The starting design is an 85-residue minibinder that lays a four-stranded sheet against the sheet of a DUF3168 domain-containing protein from Fulvimarina. All structures here are models, and each verdict that binding rises, falls or holds comes from calculation rather than experiment.

Target: MDPTAAIASALFEHLKAFGQSRNLRVSRANRSFTAKDGETYLRESFIPNTADRRFIGSDDPHRYLGLYQIDVITTSGSGEQTARTLAGEIAAHFAVDQRLMADGITTRITRRADVGPMMVEDARAMIPLTLEWECFA

Starting design: MDLLEVYLKLKEEMKEIAKEEKLEKFEELIKKVDSDNPYVLSASKNGKLLLLSSFKFESSWYLRIIHDGKVYVARKDDDGVWRVL

Predicted structure:
Amino acid sequence: MDPTAAIASALFEHLKAFGQSRNLRVSRANRSFTAKDGETYLRESFIPNTADRRFIGSDDPHRYLGLYQIDVITTSGSGEQTARTLAGEIAAHFAVDQRLMADGITTRITRRADVGPMMVEDARAMIPLTLEWECFA
Amino acid sequence: MDLLEVYLKLKEEMKEIAKEEKLEKFEELIKKVDSDNPYVLSASKNGKLLLLSSFKFESSWYLRIIHDGKVYVARKDDDGVWRVL
């Protein structure tokens, strides 16, 4: 069974739980989202890897790999330190070896989230996080 | 290795993977990576994840690369040159 939808759901629900605990909305990439003035919010991108599928024999589960990108987006000048703090908290929320369950499928976080450099523009700033996951199905 | 070298090496690796796996849609996406359009290309080789991504944030174009366990982020300046952050 292709677990892609279950993987995406597990990751999104875990991020949404963090967002709810901090009163932060979560936007999905390539979807309409209108930020409120001064709002700090999260954006997620689910990036499954389809180009390297190692088949471990016919009797073994198939290994799925990919990335999950989380962007903390805030107001330039006034929100930047808050965004850095949130990025660290989100990285801790997706702990290495954490297992996330959805629809009978287990997704494992395989690498600590990499907190990238902040991208600062006139009105808004973004700090990106990238984590890696795997699923056997 | 500087950003240009990493970029060119990654593109070639992704072309090779697309060819070996006969992924025609992935090959077409690779042909578009030099344009001013958003894209996200991900693959893996020997269990290591690769990412080549271009996106616009506010008024600037950005490039994100994951290759050989390293992450590169660059912004396109006013002269059209990519500057690593």
């Amino acid at each position: 069974m292709d677990p892609t939808a279950a993987i995406a759901s597990a990751l999104f629900e875990h991020l949404k739980a963090f967002g709810q605990s901090r009163n932060l909305r979560v936007s999905r990439a390539n979807r309409s989202f209108t930020a409120k003035d001064g709002e700090t919010y999260l954006r997620e991108s689910f990036i499954p890897n389809t180009a390297d599928r190692r088949f471990i024999g016919s009797d073994d589960p198939h290994r799925y790999l990919g990335l999950y990108q989380i962007d903390v987006i805030t107001t330039s000048g006034s929100g930047e330190q808050t965004a850095r703090t949130l990025a660290g908290e989100i990285a801790a929320h997706f702990a290495v070896d954490q297992r996330l369950m959805a629809d009978g499928i287990t997704t494992r976080i395989t690498r600590r989230a990499d907190v990238g450099p902040m991208m600062v523009e006139d009105a808004r700033a973004m700090i990106p996080l990238t984590l890696e996951w795997e699923c056997f199905a | 290795m500087d950003l240009l070298e990493v970029y060119l090496k990654l593109k070639e690796e992704m072309k090779e993977i697309a060819k070996e796996e006969k992924l025609e849609k992935f090959e077409e996406l690779i042909k578009k990576v030099d344009s001013d359009n958003p894209y996200v290309l991900s693959a893996s080789k020997n269990g290591k994840l690769l990412l080549l991504s271009s996106f616009k944030f506010e008024s600037s174009w950005y490039l994100r690369i994951i290759h050989d366990g390293k992450v590169y982020v660059a912004r396109k300046d006013d002269d059209g040159v990519w500057r690593v952050l």

The binder's first strand hydrogen-bonds to the target's Pro48 and Asn49. Its second and third strands cover a nonpolar stretch of the target that includes Ile47, Leu67, Met119 and Met126, and its fourth reaches the target's Asp114 and Pro117. Swaps always refer to the binder, and each design is compared with the working design, the best up to that point.

## Design 1: L51I, F55A

Binder Leu51 rests on the target's Ile47 and Leu67, and binder Phe55 on its Met119. Predicted affinity decreases sharply, and no reliable pose emerges. Alanine probably leaves the methionine uncovered, though isoleucine's branching may also fit poorly.

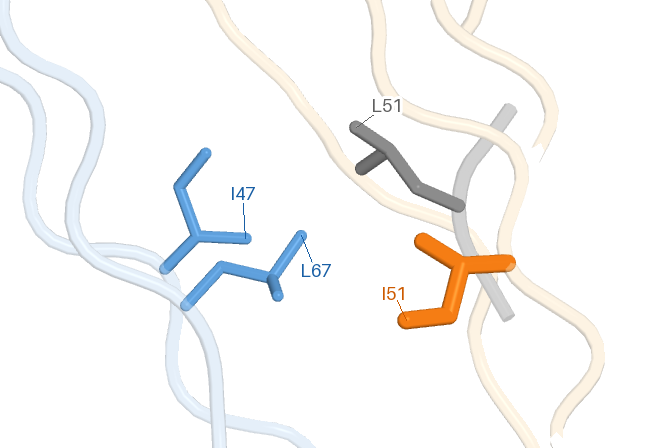
L51I beside the target's Ile47 and Leu67, with the old side chain gray, the new one orange and target residues blue. Here and below, any dashes link polar atoms that lie close in one sampled model; the text counts only contacts that most of the models share.

## Design 2: R64I, L85Y

Arg64, in the binder's third strand, lies against the target's Pro128, while the terminal Leu85 meets its Pro117. The pair brings a large decrease in predicted affinity and an uncertain placement. Isoleucine lacks arginine's reach and charge, and tyrosine adds bulk; either could be responsible.

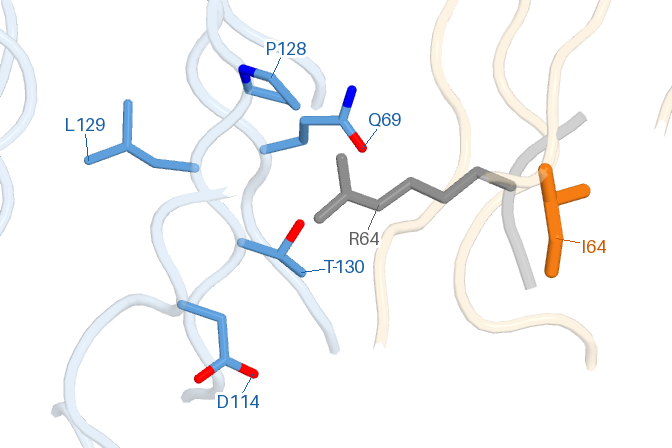
R64I near the target's Gln69, Asp114 and Pro128.

## Design 3: L23Q, R64H

Binder Arg64 changes again, along with Leu23, a loop residue touching the target's Ala51. Predicted affinity decreases steeply, with no dependable pose. Histidine may be too short to stand in for arginine, but glutamine also makes a nonpolar contact polar.

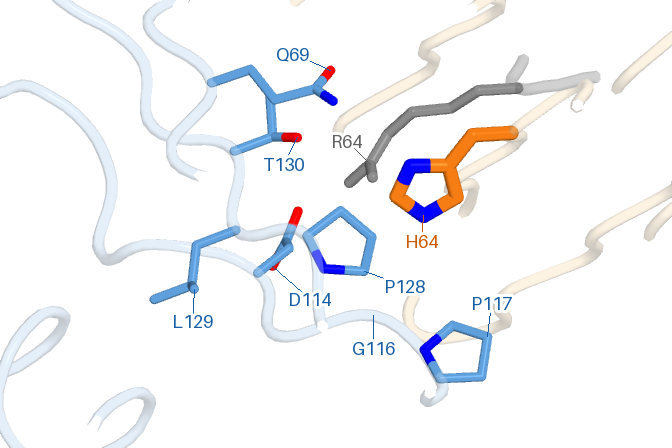
R64H near the target's Gln69, Pro117 and Pro128.

## Design 4: I17D, F55P

Ile17, in the binder's first helix, only grazes the target's Ala51; binder Phe55 covers the target's Met119. The model can no longer place the binder with confidence, and predicted affinity decreases greatly. Proline disrupts strands and aspartate is a poor substitute for a hydrophobic helix residue, so the fold itself may suffer.

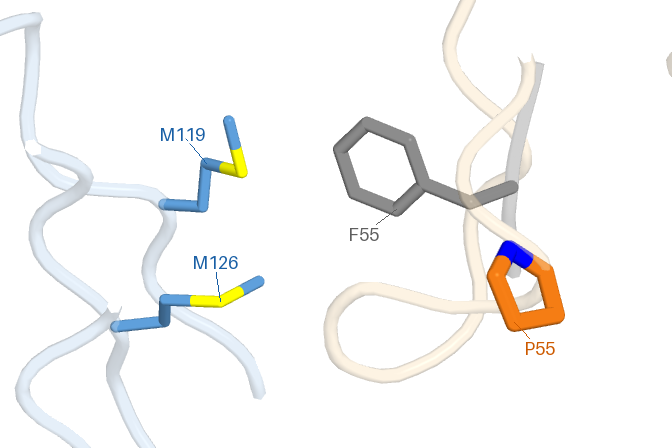
F55P, overlaid on the earlier pose, with the target's Met119 and Met126.

## Design 5: F26L, N46K

Phe26, in the binder's second helix, leans on the target's Ala51, while loop residue Asn46 has no lasting contact. Predicted affinity increases, making this the working design. Leu26 just brushes the target's Thr50 and Lys46 stays free, so the contacts do not explain the gain.

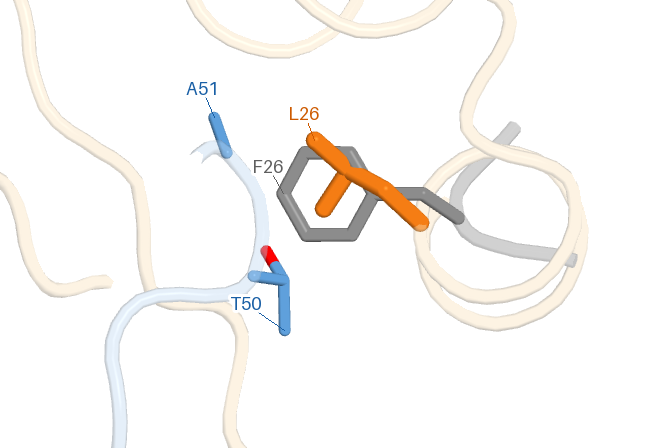
F26L beside the target's Thr50 and Ala51.

## Design 6: L49I, E58F

Leu49, in the binder's second strand, nestles among the target's Asn49, Leu65, Gly66, Leu67 and Glu132. Binder Glu58 sits by the target's Glu121 and Arg124. Together the swaps cause a large decrease in predicted affinity. Phe58 keeps both neighbors, but Ile49 loses the target's Asn49 and Leu65, and two hydrogen bonds vanish elsewhere. Branching close to the backbone may suit this site badly, and losing an acid near an arginine could add to the cost.

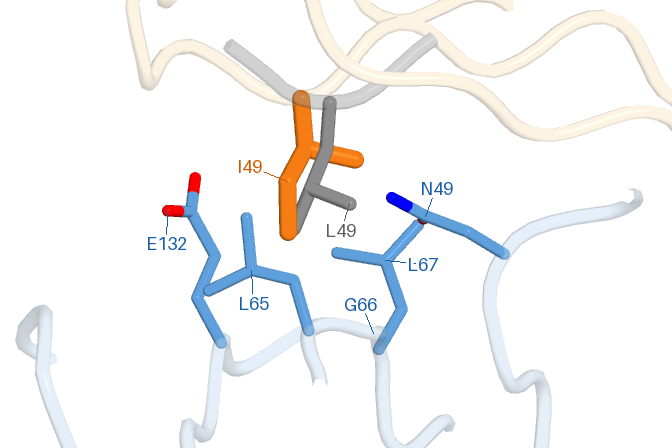
L49I among the target's Asn49, Leu65, Gly66, Leu67 and Glu132.

## Design 7: K48D, R64L

Binder Lys48 has no regular partner, whereas Arg64 now hydrogen-bonds to the target's Gln69 and forms a salt bridge with its Asp71. Predicted affinity decreases heavily, and the pose is unresolved. Leucine can make neither bond. All three replacements of Arg64 so far point to a need for a long, positive side chain, although none was made alone.

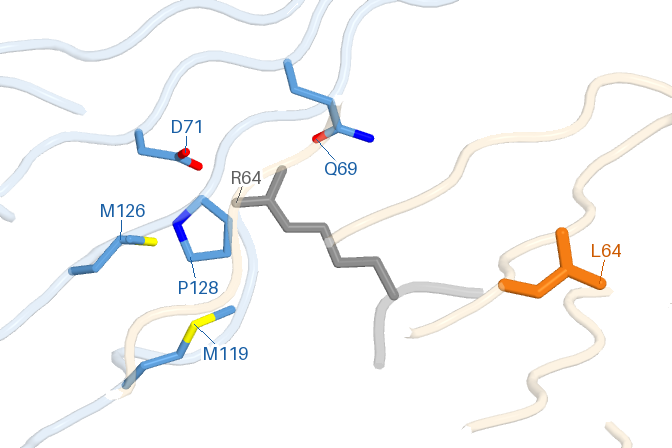
R64L, overlaid on the earlier pose, with the target's Gln69, Asp71 and Pro128.

## Design 8: A43V, G47Y

The backbone of binder Ala43 bonds to the target's Asn49, and loop residue Gly47 skims its Arg63 and Leu65. A steep decrease in predicted affinity follows, without a trustworthy pose. Larger side chains may crowd this edge, or the turn may need glycine's flexibility.

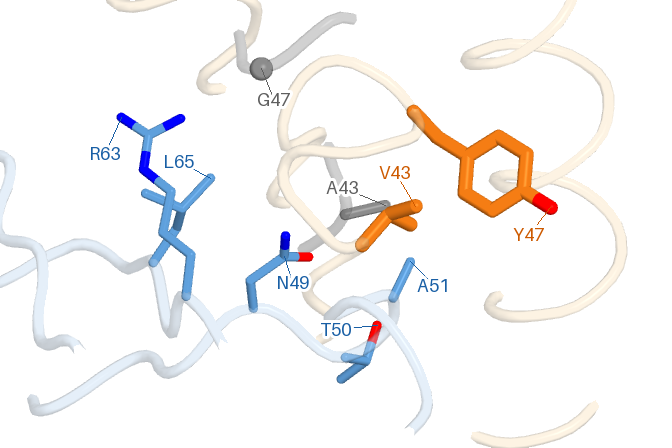
A43V and G47Y, overlaid on the earlier pose, with the target's Asn49, Arg63 and Leu65.

## Design 9: E21Q, L51T

Glu21, in the binder's first helix, has no consistent contact; Leu51 spans the target's Ile47 and Leu67. Predicted affinity decreases substantially. Gln21 stays free, Thr51 reaches only Leu67, and binder Ser42 loses its bonds to the target's Pro48 and Thr50. New contacts, including a salt bridge to the target's Arg111, do not compensate. As with isoleucine earlier, a beta-branched residue may sit poorly at position 51.

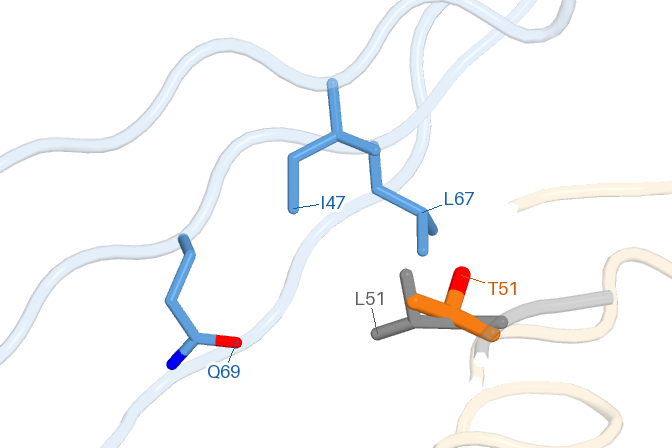
L51T beside the target's Ile47, Leu67 and Gln69.

## Design 10: S53Q, V73Y

Ser53, in the binder's second strand, makes no steady contact, and Val73, in the fourth, meets the target's Pro117 and Met119. With these swaps predicted affinity increases, and both are carried forward. Tyr73 extends to the target's Gly116 and Pro128 and hydrogen-bonds to its Thr130, while Gln53 merely grazes its Ile47. A few contacts lapse elsewhere, but the tyrosine is the likelier contributor, covering nonpolar surface with its ring and finding a partner for its hydroxyl.

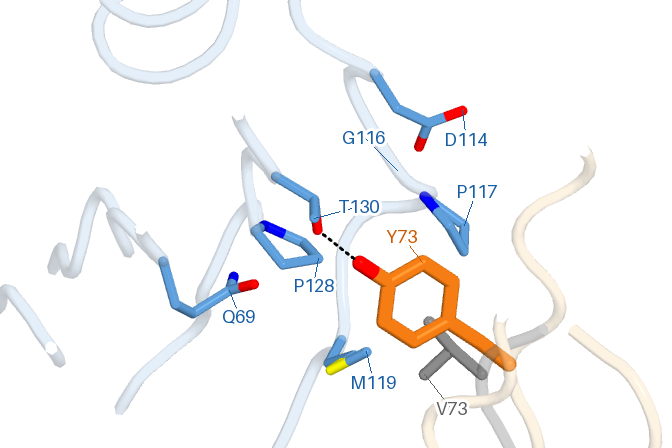
V73Y among the target's Gly116, Pro117, Met119, Pro128 and Thr130.

## Design 11: I66V, V71L

Binder Ile66 contacts the target's Leu67, and binder Val71 its Asp114. Predicted affinity is essentially unchanged, so neither swap is kept. Val66 almost loses its contact and Leu71 finds no additional one, suggesting some tolerance for aliphatic exchanges here.

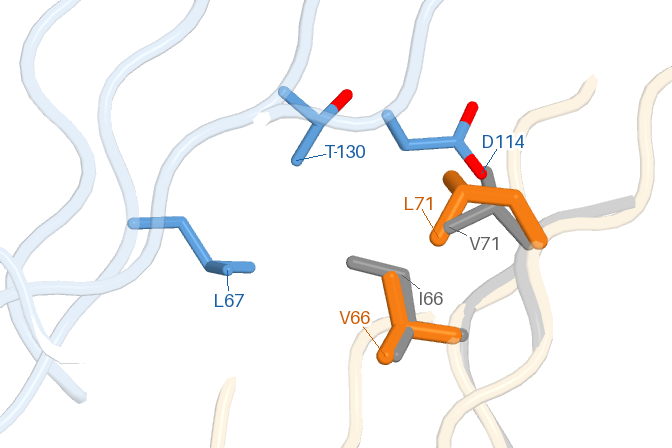
V71L and I66V with the target's Leu67, Asp114 and Thr130.

## Design 12: E21T, F55L

Binder Glu21 still lacks a stable partner, while binder Phe55 now covers the target's Met119 and Met126. The result is a large decrease in predicted affinity. Thr21 touches the target's own Phe55, but binder Leu55 loses Met119 and hardly reaches Met126. Taken with alanine and proline, this suggests the methionines favor a broad aromatic ring, though the partner swaps may share the blame.

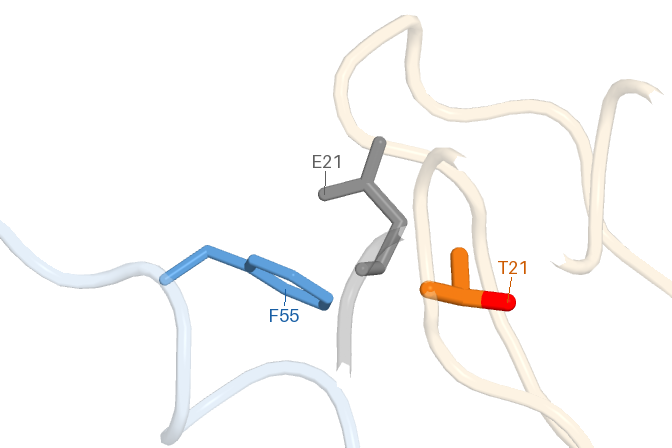
E21T beside the target's Phe55, with the old binder overlaid on the new pose.

## Design 13: A43S, G47A

Binder Ala43 bonds through its backbone to the target's Asn49, and Gly47 lightly touches the target's Arg63 and Leu65. Predicted affinity decreases. Those contacts survive, but others with the target's Pro48, Ala51 and Arg111 go. Even small additions seem to disturb how this edge seats.

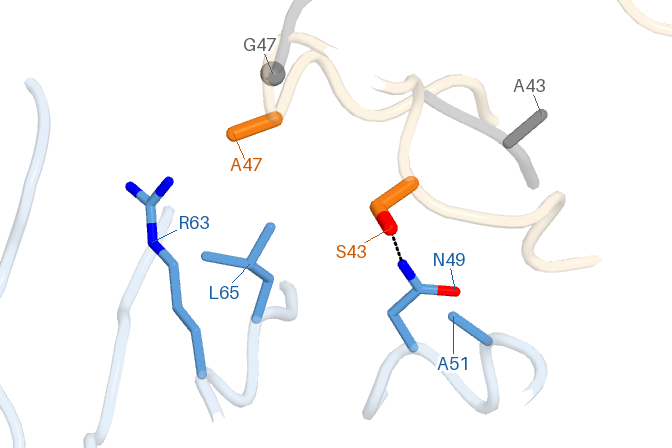
A43S and G47A near the target's Asn49, Arg63 and Leu65, with the old binder overlaid on the new pose.

## Design 14: S42K, E58Y

Ser42, in the binder's first strand, hydrogen-bonds to the backbone of the target's Pro48 and Thr50; binder Glu58 forms a salt bridge with the target's Arg124. Here predicted affinity decreases. Lys42 retains only the Pro48 bond, and Tyr58 trades the salt bridge for a hydrogen bond. That weaker pairing may matter, as may placing a charge beside the target's nonpolar Ile47.

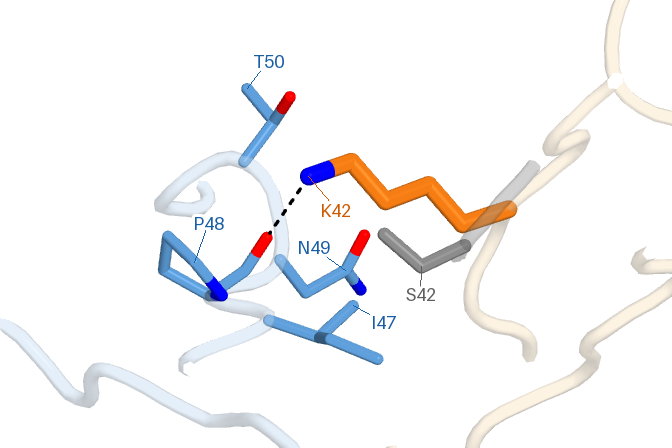
S42K beside the target's Ile47, Pro48, Asn49 and Thr50.

## Design 15: K46L, Y73M

Binder Lys46 has no fixed partner, while Tyr73 fills the patch around the target's Pro117 and bonds to its Thr130. A decrease in predicted affinity results. Leu46 glances off the target's Arg54. Met73 keeps the target's Pro117, Met119 and Pro128 but loses Gly116 and the hydrogen bond, supporting a role for tyrosine's ring and hydroxyl.

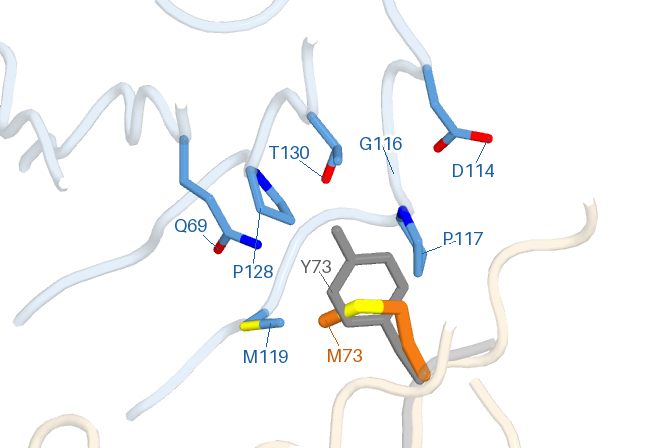
Y73M among the target's Pro117, Met119, Pro128 and Thr130.

## Design 16: S42I, V71I

Binder Ser42 bonds to the backbone of the target's Pro48 and Thr50, and Val71 rests on the target's Asp114. Predicted affinity increases, and this becomes the working design. Ile42 gives up those bonds to lie against the target's Ile47, Pro48, Asn49 and Leu67, a largely nonpolar site that plausibly suits it better than serine or lysine. Ile71 adds the target's Thr130, which leucine did not reach, so both swaps may help.

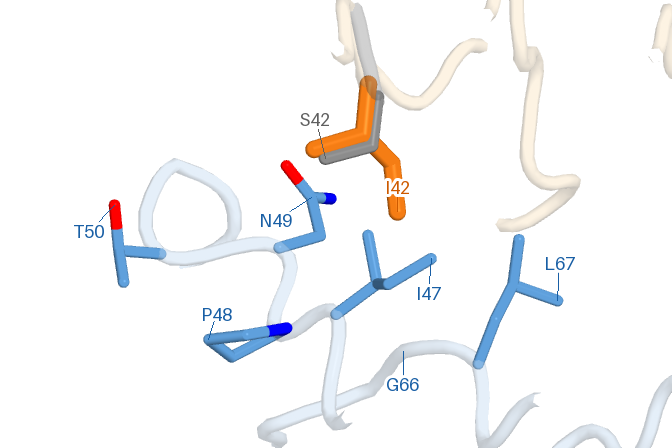
S42I against the target's Ile47, Pro48, Asn49 and Leu67.

## Design 17: S60R, I65L

In the binder's third strand, Ser60 hydrogen-bonds to the target's Glu121, and Ile65 makes no persistent contact. Predicted affinity holds roughly level, and the working design stays. Leu65 remains clear of the target, and Arg60 forms a salt bridge with Glu121, perhaps worth no more than the bond it replaces.

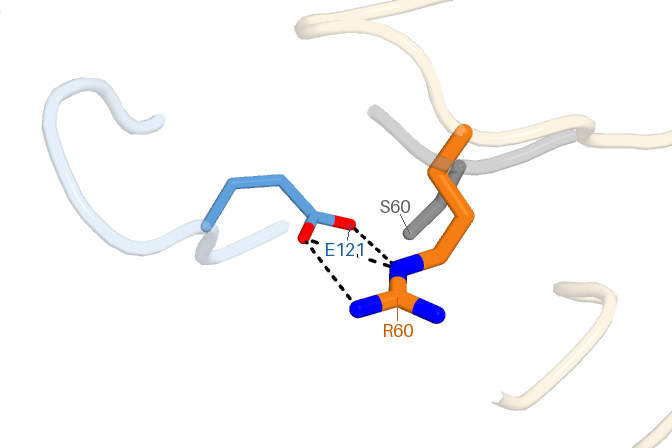
S60R beside the target's Glu121.

## Design 18: F57E, G69E

Binder Phe57 lies across the target's Ile73, Glu121, Arg124, Ala125 and Met126, while loop residue Gly69 brushes its Arg111. Little changes in predicted affinity, and the swaps are dropped. Glu57 keeps Met126 and pairs with the target's Arg43, and Glu69 pairs with Arg111. These salt bridges may offset both the lost packing and binder Glu58's approach to the target's acidic Glu121 and Asp122.

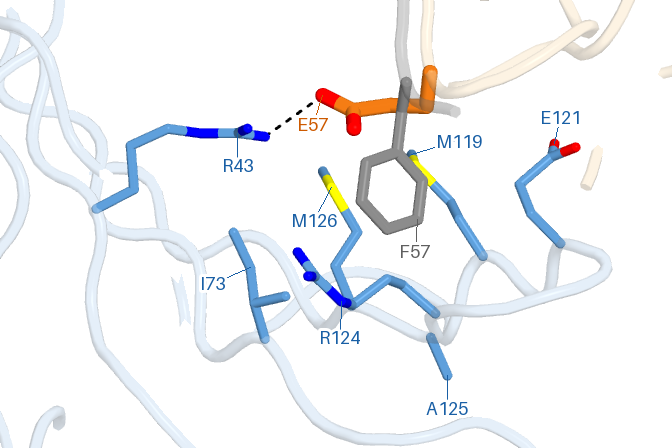
F57E near the target's Arg43, Ile73, Arg124 and Met126.

## Design 19: K48I, L49I

Binder Lys48 has no enduring contact, while Leu49 occupies the site around the target's Gly66, Leu67 and Glu132. Predicted affinity decreases sharply. The pose shifts: Ile48 takes over that site, Ile49 loses contact, and binder Val40 and Ile42 leave the target's Ile47. Adjacent isoleucines may encourage the strand to slip out of register.

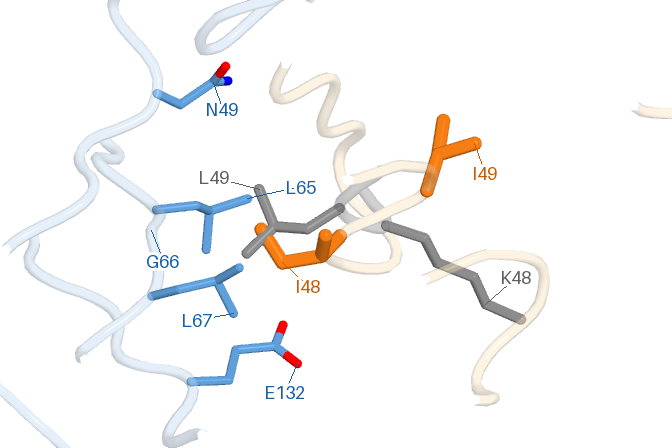
L49I and K48I with the target's Asn49, Gly66, Leu67 and Glu132.

## What the target favors

Design 16 is the best overall, carrying F26L, S42I, N46K, S53Q, V71I and V73Y. Its predicted affinity is far above the start's, and its interface is modelled with confidence.

Final design: MDLLEVYLKLKEEMKEIAKEEKLEKLEELIKKVDSDNPYVLIASKKGKLLLLQSFKFESSWYLRIIHDGKIYYARKDDDGVWRVL

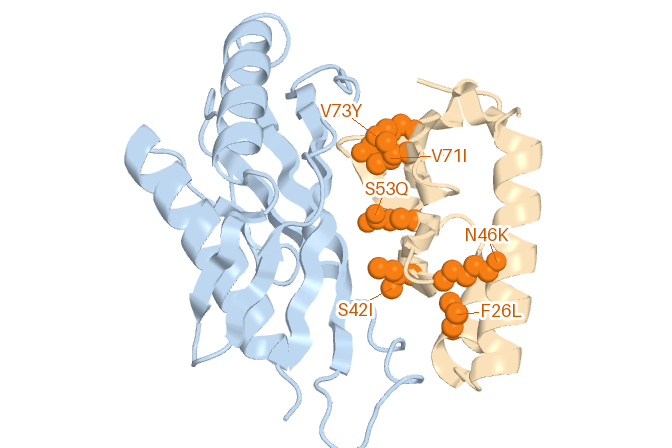
The final complex, with the target pale blue, the binder pale orange and side chains that differ from the start as orange spheres.

Since every swap came with a partner, single-position preferences are inferences. The predictions favor aliphatic cover around the target's Ile47 and Leu67, supplied by binder Ile42, Leu49 and Leu51. They also favor aromatics across the sheet: binder Phe55 over the target's Met119 and Met126, and Tyr73 over its Pro117 and Pro128, with the hydroxyl reaching Thr130 beside binder Ile71.

Among polar contacts, the models favor keeping binder Arg64 near the target's Gln69 and Glu58 by its Arg124. Binder Glu21, which ends up paired with the target's Arg54, also looks worth retaining. Binder positions 57, 60, 66 and 69 appear more forgiving, although extra salt bridges bring no net predicted gain.

The predictions argue against beta-branched residues at binder positions 49 and 51, smaller side chains at 55, replacing Arg64, and enlarging Ala43 and Gly47.